# Redesigning an antibody Fv against a monooxygenase

The target was an antibiotic biosynthesis monooxygenase from Actinomycetes. Its site was largely helical, with neighbouring strands and loops, and mixed charged with hydrophobic side chains.

Target sequence: MLVLNRFLVPPDTQDDFREQAHAALAALAGCPGYLSGRLARALEDTAAWTLVTEWESVGAYRRALGNFDVKVHATPLLARSLDEPSAFETLAAAGPGEPVTETASDRAAESWR

Starting Fv: VH: EVKLLESGPGLVQPSQTLSLTCTVSGFSLLDYGVSWVRQPPGKGLEWIAAILVEGIKFYNSALKSRLSINRDTSKSQVFLKMNSLQTEDTAIYFCTRDIEEGVLDYWGPGTMVTVSS VL: DIQMTQSPPSLSASLGDKVTITCQASQDVYNDVAWYQQKPGKAPRQLIRYASQLQLGTPSRFSGSGSGRDFSFSISNVASEDIASYYCLQDYDFDTFGAGTKLEIK

This is the structural model for those sequences.
């Protein structure tokens, strides 16, 4: 499972934002089921930032949001995310030199019309 | 003290859209998430959706295509919509606080929704 | 989705009996199982989390055990106030309730 949070960060607040994002990553990284995380800034727009974290399951991420350090250090930052989808199921992955591994969707089959 | 209260239309016709509101007090939606659970008459509990503290949303996979969950944190309200209602959607609908580790610790009294022509 | 197979669907017990309810998960859910009590006409109440941890205010005659895929919930010394439906819940990946067990007193 991937969680992708996007932010618009005014230039005069970016040092404070980066410090908060480091604390958020540290708190999230201490939780069971955390796999990886990255803070990144867009190359073409320095006000556009993203925090990407990877989790073993939906439940792992939900439990992480209940952790005290996460509530203090991460949740205030995550609440600043742009209002758009942030949770993504992993449908395929590949490691270095590895074949693509596919994962079945957890969503029920849908009828498109 | 922690409280949740559901409100809704009571009776709706098939193919219509259900709109439910959960009003919470005693905690902030910035601190805890909310889940919706339903129970058809004489049957078991079914979890249907959640919205967590940062606004992330999760849906029961069988119902996903018909569901929408949203919130207004300043009004302490969570909203559930369900499209294309059918008679099997007749149930008591509960909202419940989703705390750390995904535990549903406080529940509203539930609101009955009857889908009938 | 993770399925939770709960059994039995109903139980009839005498006061003072011990009863046991089981849930089996369709995959490993570790200890991410809770047990809920729902008295007639009331909202559910969590009794147990993490398979075996009693919530505050849960009488000690309630117990839970198990890990992985197989879970048990027991009531020792059944009392009249235990008339309810009981549900397991896994919260490892989304939430899935068992079908429930209705407890009645003879």
């Amino acid at each position: 499972m991937l969680v992708l949070n996007r932010f618009l960060v005014p230039p005069d607040t970016q040092d404070d934002f980066r410090e908060q994002a480091h604390a958020a990553l540290a708190a999230l990284a201490g939780c069971p089921g955390y796999l990886s995380g990255r803070l990144a800034r867009a190359l073409e727009d320095t006000a556009a930032w993203t925090l990407v974290t990877e989790w073993e399951s939906v439940g792992a991420y939900r439990r992480a949001l209940g952790n005290f350090d996460v509530k203090v250090h991460a949740t205030p930052l995550l609440a600043r995310s742009l209002d758009e989808p942030s949770a993504f199921e992993t449908l395929a992955a590949a490691g270095p030199g590895e074949p693509v591994t596919e994962t079945a969707s957890d969503r029920a089959a849908e009828s498109w019309r | 003290e922690v409280k949740l209260l559901e409100s809704g239309p009571g009776l709706v016709q098939p193919s219509q859209t259900l709109s439910l509101t959960c009003t919470v007090s005693g905690f902030s939606l910035l601190d805890y998430g909310v889940s919706w659970v339903r129970q058809p008459p004489g049957k078991g509990l079914e979890w249907i959706a959640a919205i967590l503290v940062e606004g992330i949303k999760f849906y029961n996979s069988a119902l996903k295509s018909r569901l929408s969950i949203n919130r207004d944190t300043s009004k302490s309200q969570v909203f559930l919509k369900m499209n294309s209602l059918q008679t099997e959607d007749t149930a008591i609908y509960f909202c419940t606080r989703d705390i750390e580790e995904g535990v549903l610790d406080y529940w509203g009294p539930g609101t009955m929704v009857t889908v009938s022509s | 989705d993770i399925q939770m197979t709960q059994s039995p669907p109903s139980l009839s017990a005498s006061l003072g009996d011990k009863v046991t309810i089981t849930c089996q998960a369709s995959q490993d859910v570790y200890n991410d199982v809770a047990w809920y009590q729902q008295k007639p006409g009331k909202a559910p109440r969590q009794l147990i989390r993490y398979a075996s941890q009693l919530q505050l205010g849960t009488p000690s005659r309630f117990s839970g055990s198990g890990s992985g895929r197989d879970f048990s919930f027991s009531i020792s010394n059944v009392a009249s106030e235990d008339i309810a439906s009981y549900y397991c819940l896994q919260d490892y990946d989304f939430d899935t309730f068992g079908a429930g067990t209705k407890l009645e007193i003879k």

Every structure and binding effect described here came from computation, not experiment. Each variant was compared with its parent, the best design up to that point. Numbering runs sequentially along each chain. Binder residues are labelled VH or VL, and all others belong to the target.

## Variant 1

When introduced together, VH Leu52 to Phe, VH Phe58 to Tyr and VL Asp32 to Lys impaired predicted binding. No reliable pose emerged. Both VH positions, in CDR-H2, had packed against Arg62 and its neighbours, while VL Asp32 had paired with Arg63, which lysine might repel.

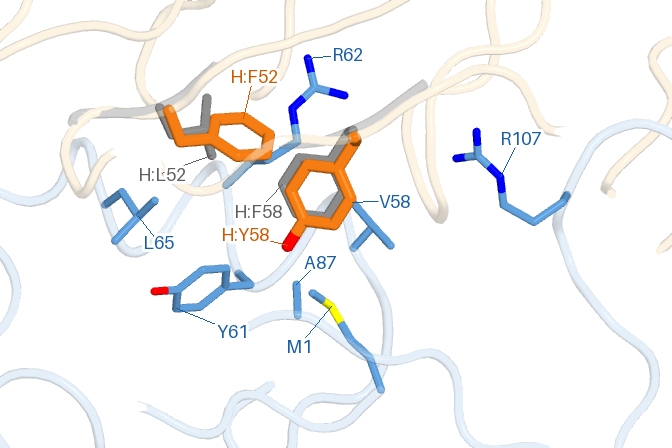
VH Leu52 to Phe and VH Phe58 to Tyr near Arg62 and Leu65, with old side chains gray, new ones orange and target residues blue. Dashes in these pictures mark polar contacts in a single prediction; some don't hold up in repeat predictions, and the text doesn't count them.

## Variant 2

Upon mutation of VH Leu52 to Gly, VH Val53 to Leu and VL Asp93 to Glu, the complex was predicted to form far less readily. Its geometry was uncertain. Glycine removed a side chain that had packed on Arg62 and Leu65, although the other mutations could also have contributed.

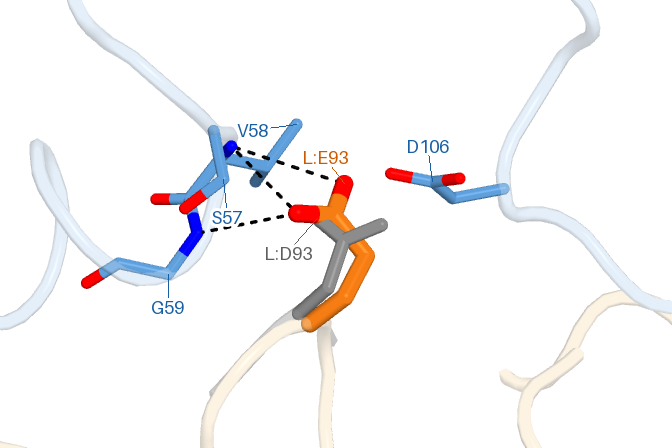
VL Asp93 to Glu near Val58 and Asp106.

## Variant 3

The variant combining VH Glu100 to Asn, VL Asp91 to Glu and VL Asp95 to Tyr was impaired in predicted binding. It could not be placed reliably. The two CDR-L3 aspartates had formed salt bridges with Arg63 and Arg62, respectively, which lengthening one and neutralizing the other may have disturbed.

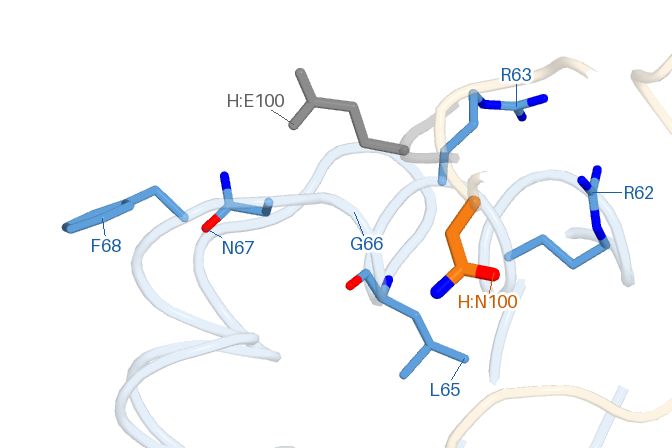
VH Glu100 to Asn near Arg63 and Gly66.

## Variant 4

VH Ser35 to Arg, VL Tyr92 to Phe and VL Asp95 to Tyr rendered the binder far less potent in the model. No dependable pose resulted. Adding a positive charge near Arg62 while removing one of its acidic partners was a plausible cause.

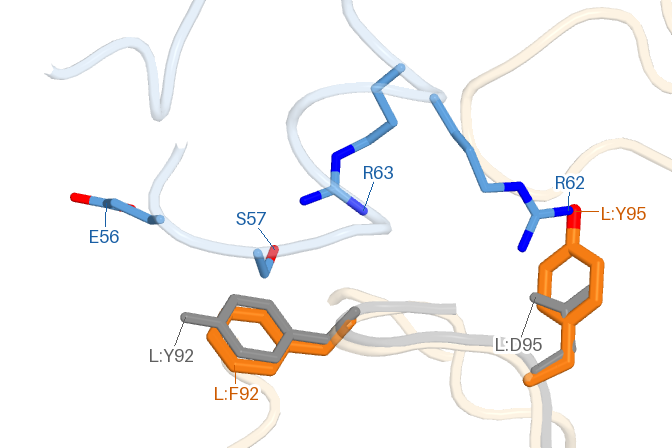
VL Tyr92 to Phe and VL Asp95 to Tyr, laid onto the parent's pose near Ser57 and Arg62.

## Variant 5

When introduced together, VH Asp31 to Asn, VL Asp93 to Leu and VL Phe94 to Leu impaired predicted binding. The placement was unresolved. VL Asp93 had hydrogen-bonded to the Val58 backbone, which a leucine side chain cannot do, and VL Phe94 had packed on the same residue.

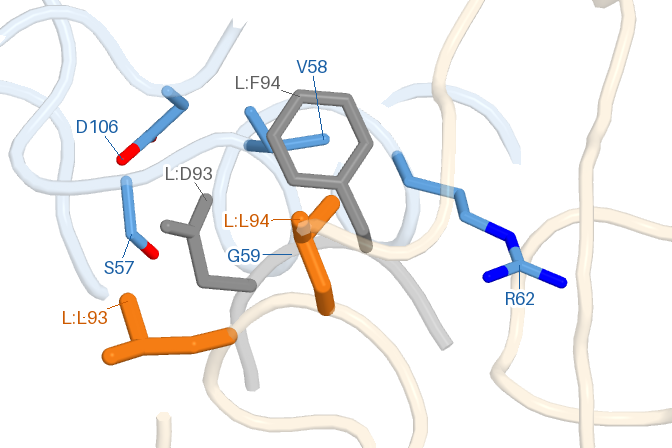
VL Asp93 to Leu and VL Phe94 to Leu near Val58.

## Variant 6

Upon mutation of VL Asp32 to Tyr, the complex was predicted to form far more readily. This CDR-L1 position exchanged its salt bridge with Arg63 for packing against it. An aromatic ring suits arginine's flat, charged end, and VL Asp91 still supplied a countercharge. VH Glu100 also gained a backbone hydrogen bond with Arg63. This variant became the parent.

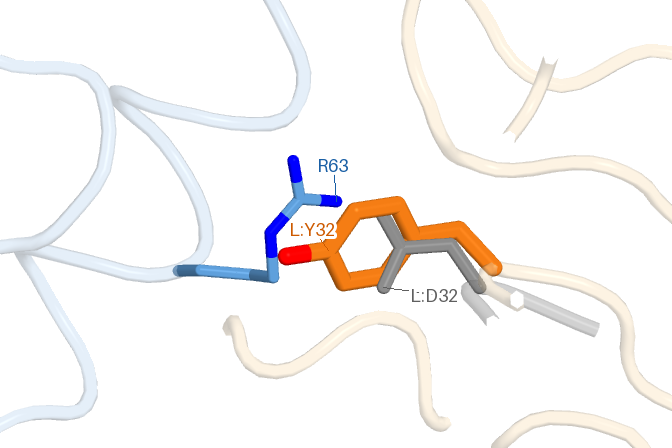
VL Asp32 to Tyr beside Arg63.

## Variant 7

The variant combining VH Val53 to Pro, VH Phe58 to Ile and VH Asp98 to Gly was severely impaired in predicted binding. Proline packed on Leu65 instead of Thr75, isoleucine retained only Val58 from the ring's broad contact, and glycine forfeited a salt bridge with Arg62. Any of these could have mattered.

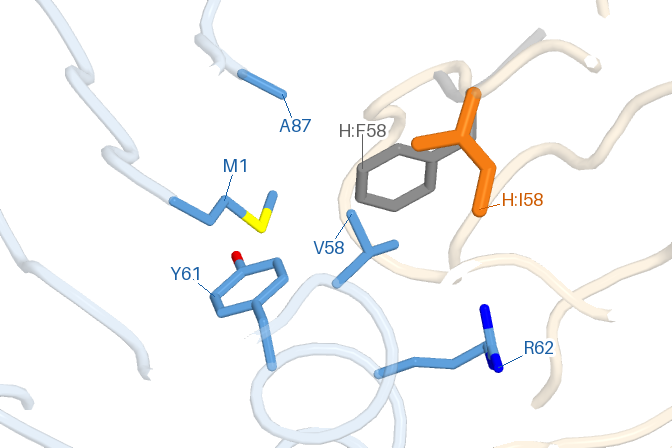
VH Phe58 to Ile near Met1, Val58, Arg62 and Ala87.

## Variant 8

VH Glu101 to Asp left the binder about equally potent in the model, and the parent was kept. The shorter CDR-H3 side chain left Gly66 and only grazed Arg63, suggesting that the original contact contributed little.

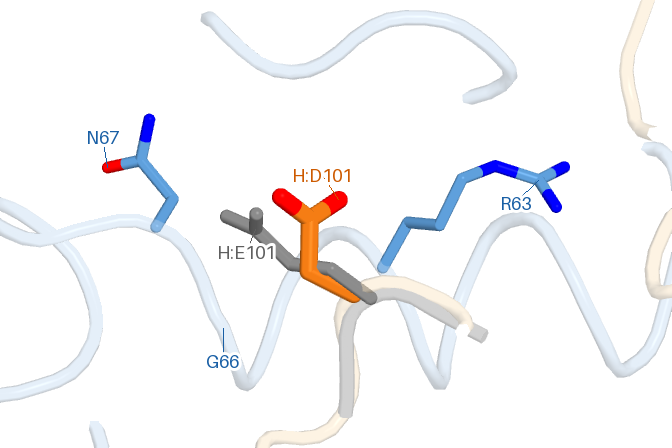
VH Glu101 to Asp near Arg63 and Gly66.

## Variant 9

When introduced together, VH Val53 to Ile, VL Asp93 to Ile and VL Phe94 to Arg greatly impaired predicted binding. No trustworthy pose was found. Removing VL Asp93 should have relieved repulsion from nearby Asp106, but it also removed the hydrogen-bonding partner of Val58, while arginine replaced the ring packed there.

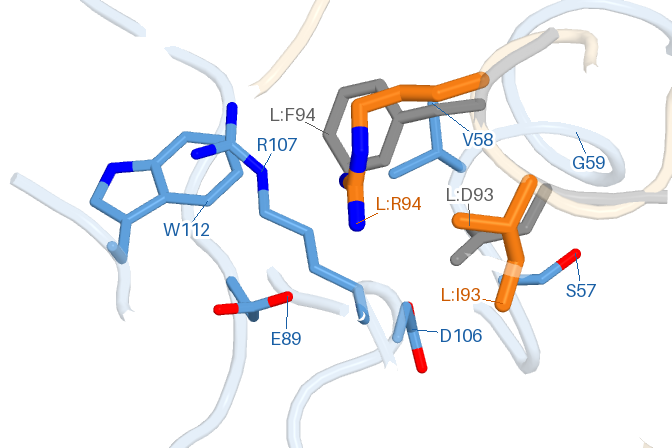
VL Asp93 to Ile and VL Phe94 to Arg near Val58, Asp106 and Arg107.

## Variant 10

Upon mutation of VH Leu52 to Ile, the complex was predicted to form far less readily. The binder had no well-defined placement. These side chains are isomers, so the fit against Arg62 and Leu65 apparently depended on shape, with isoleucine branching closer to the backbone.

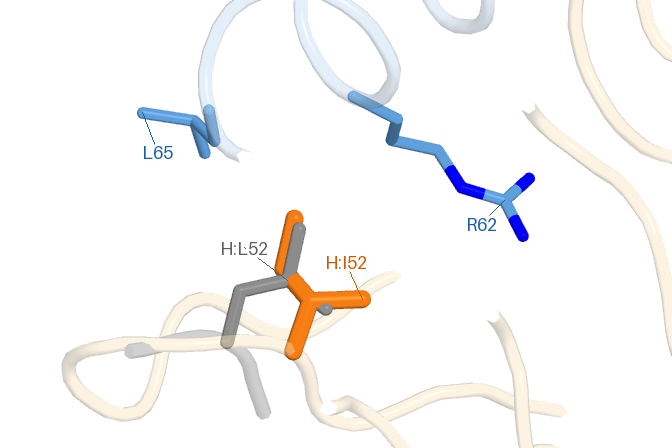
VH Leu52 to Ile near Arg62 and Leu65.

## Variant 11

The variant combining VH Glu54 to Asp, VH Val103 to Ile and VH Asp105 to Ala was improved in predicted binding. The shorter acid kept its hydrogen bond to Tyr61, left Leu65 and added a bond to Asn5. The pose shifted, bringing VH Leu30 onto Ala79, VH Tyr32 onto Lys71 and VH Ser35 into a hydrogen bond with Arg62. The other two mutations made no steady target contact, but indirect effects remained possible. All three were carried forward.

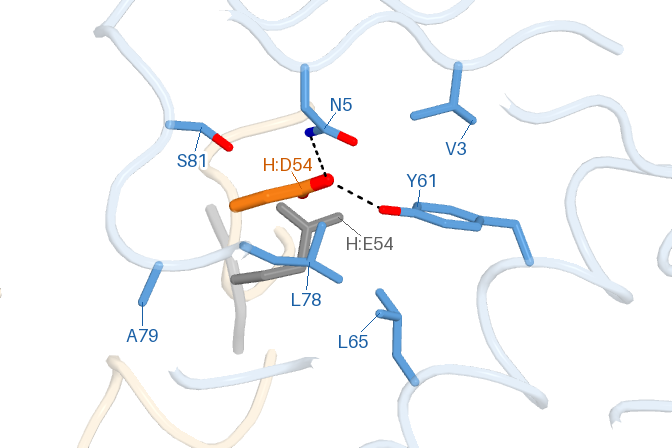
VH Glu54 to Asp near Asn5, Tyr61 and Leu78.

## Variant 12

VL Tyr50 to Leu left predicted potency essentially unchanged and was not retained. The CDR-L2 tyrosine had only brushed Arg63, so losing that contact probably cost little.

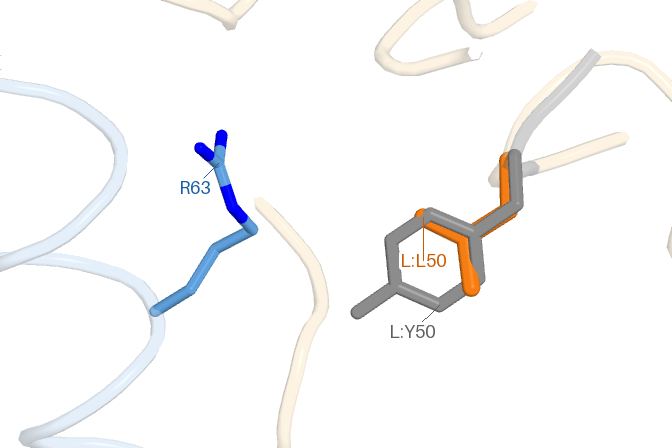
VL Tyr50 to Leu near Arg63.

## Variant 13

When introduced into this binder, VH Val53 to Leu impaired predicted binding. Leucine kept Leu65 but lost Thr75, and the pose shifted, breaking the bond between VH Asp54 and Asn5. The larger side chain apparently fitted less well.

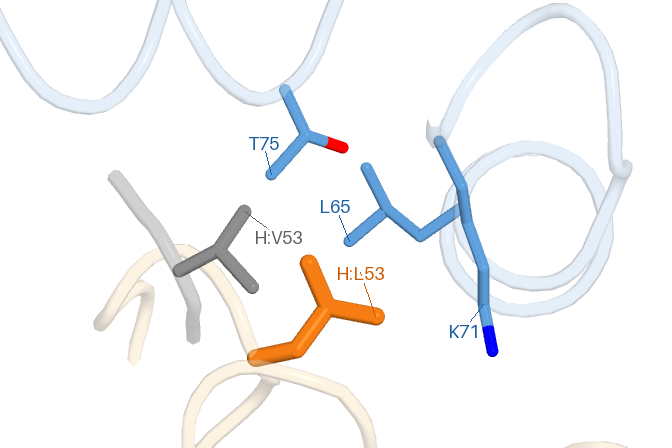
VH Val53 to Leu near Leu65 and Thr75.

## Variant 14

Upon mutation of VH Glu100 to Asp, VL Tyr32 to Ser and VL Phe94 to Glu, the complex was predicted to form far less readily. Packing faded at all three positions, on Gly66, on Arg63, and on Val58 and Arg107, respectively. Losing both aromatic rings was the likeliest explanation.

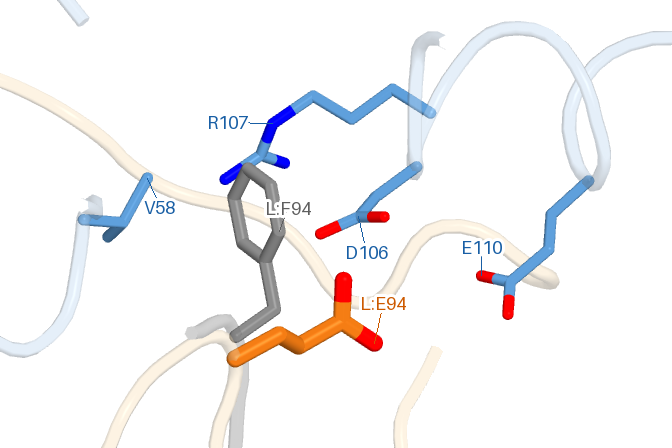
VL Phe94 to Glu near Val58 and Arg107.

## Variant 15

The VH Leu52 to Ile variant of the current parent was impaired in predicted binding. This time a pose was obtained, in which isoleucine packed on Tyr61 and Leu65 but missed Arg62, again pointing to shape.

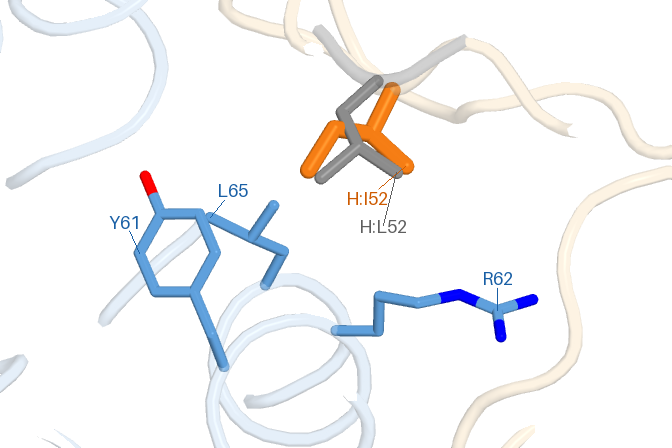
VH Leu52 to Ile near Tyr61, Arg62 and Leu65.

## Variant 16

VH Leu52 to Arg rendered the binder far less potent in the model. No credible placement remained. A long, positive side chain was presumably ill suited to hydrophobic packing beside Arg62.

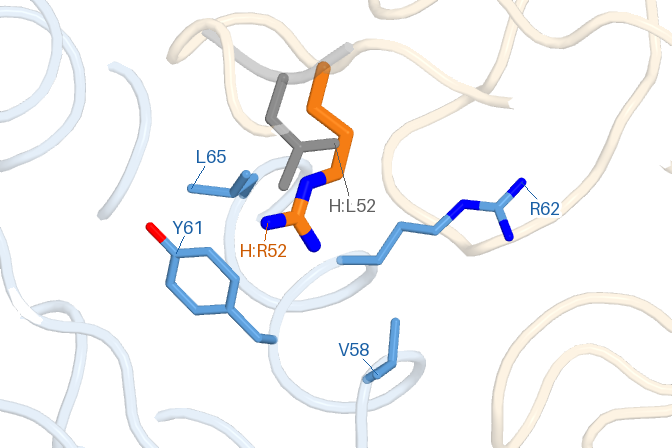
VH Leu52 to Arg near Tyr61, Arg62 and Leu65.

## Variant 17

When introduced into this binder, VH Asp54 to Ser greatly impaired predicted binding. Serine lost the hydrogen bonds to Asn5 and Tyr61 and the packing on Leu78. The VH Leu30, VH Tyr32 and VH Ser35 contacts also disappeared, suggesting that the carboxylate had anchored the pose.

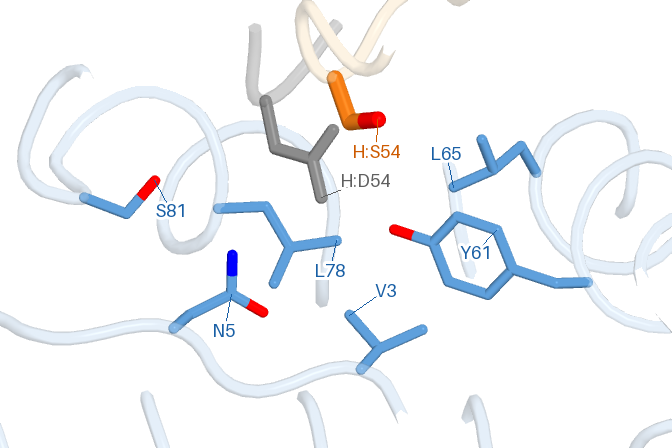
VH Asp54 to Ser near Asn5, Tyr61 and Leu78.

## Variant 18

Upon mutation of VH Ile99 to Ser, VH Glu100 to Asp and VL Tyr30 to Lys, the complex was predicted to form more readily. Where isoleucine had skimmed Gly66, serine packed on Leu65 and hydrogen-bonded to Lys71 through its backbone. Aspartate gave up packing on Gly66, while lysine made a salt bridge with Glu56 from a previously idle position. The individual contributions were not separated, and all three mutations were kept.

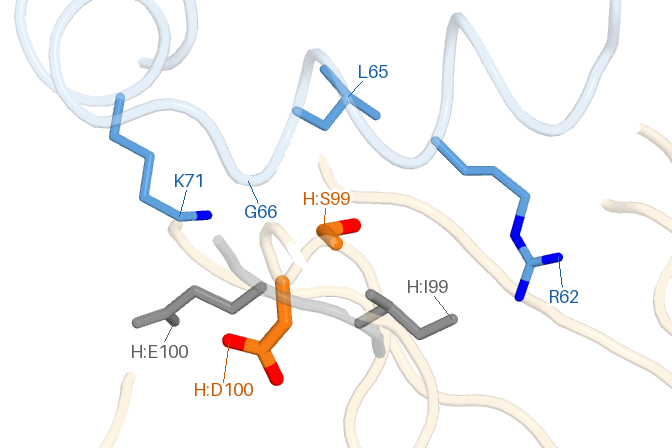
VH Ile99 to Ser and VH Glu100 to Asp near Leu65, Gly66 and Lys71, with the parent laid onto the new pose.

## The final design

Variant 18 was the best design overall, with a confidently modelled interface and far better predicted binding than the starting Fv.

Final Fv: VH: EVKLLESGPGLVQPSQTLSLTCTVSGFSLLDYGVSWVRQPPGKGLEWIAAILVDGIKFYNSALKSRLSINRDTSKSQVFLKMNSLQTEDTAIYFCTRDSDEGILAYWGPGTMVTVSS VL: DIQMTQSPPSLSASLGDKVTITCQASQDVKNYVAWYQQKPGKAPRQLIRYASQLQLGTPSRFSGSGSGRDFSFSISNVASEDIASYYCLQDYDFDTFGAGTKLEIK

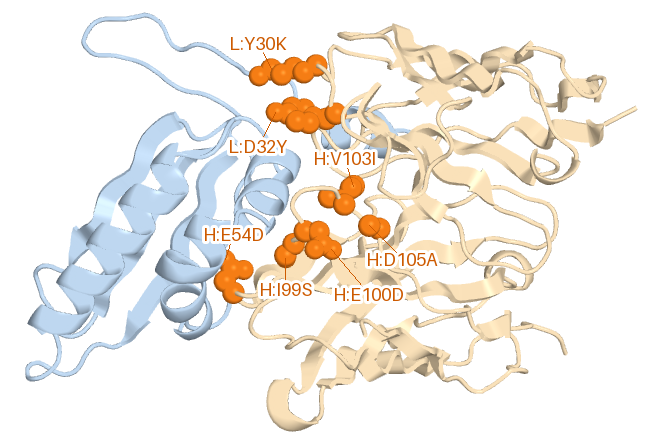
The final complex, with the target pale blue, the binder pale orange and side chains differing from the start shown as orange spheres.

## What the target favored

The predictions favored both charge pairing and packing around the central arginines. Arg62 paired with VH Asp98 and VL Asp95, while Arg63 took an acid at VL Asp91 and, in the clearest single gain, a ring at VL Tyr32.

In CDR-H2, the predictions favored VH Leu52 against Tyr61, Arg62 and Leu65, compact VH Val53 against Leu65 and Thr75, and a carboxylate at VH Asp54 bridging Asn5 and Tyr61. Support for aromatic VH Phe58 and VL Phe94 against Val58, VL Asp93 at its backbone, small VH Ser99 and positive VL Lys30 came only from combined mutations.

The changes to avoid were reshaping VH Leu52, enlarging VH Val53, removing the VH Asp54 carboxylate and, probably, placing positive charge beside Arg62 or Arg63.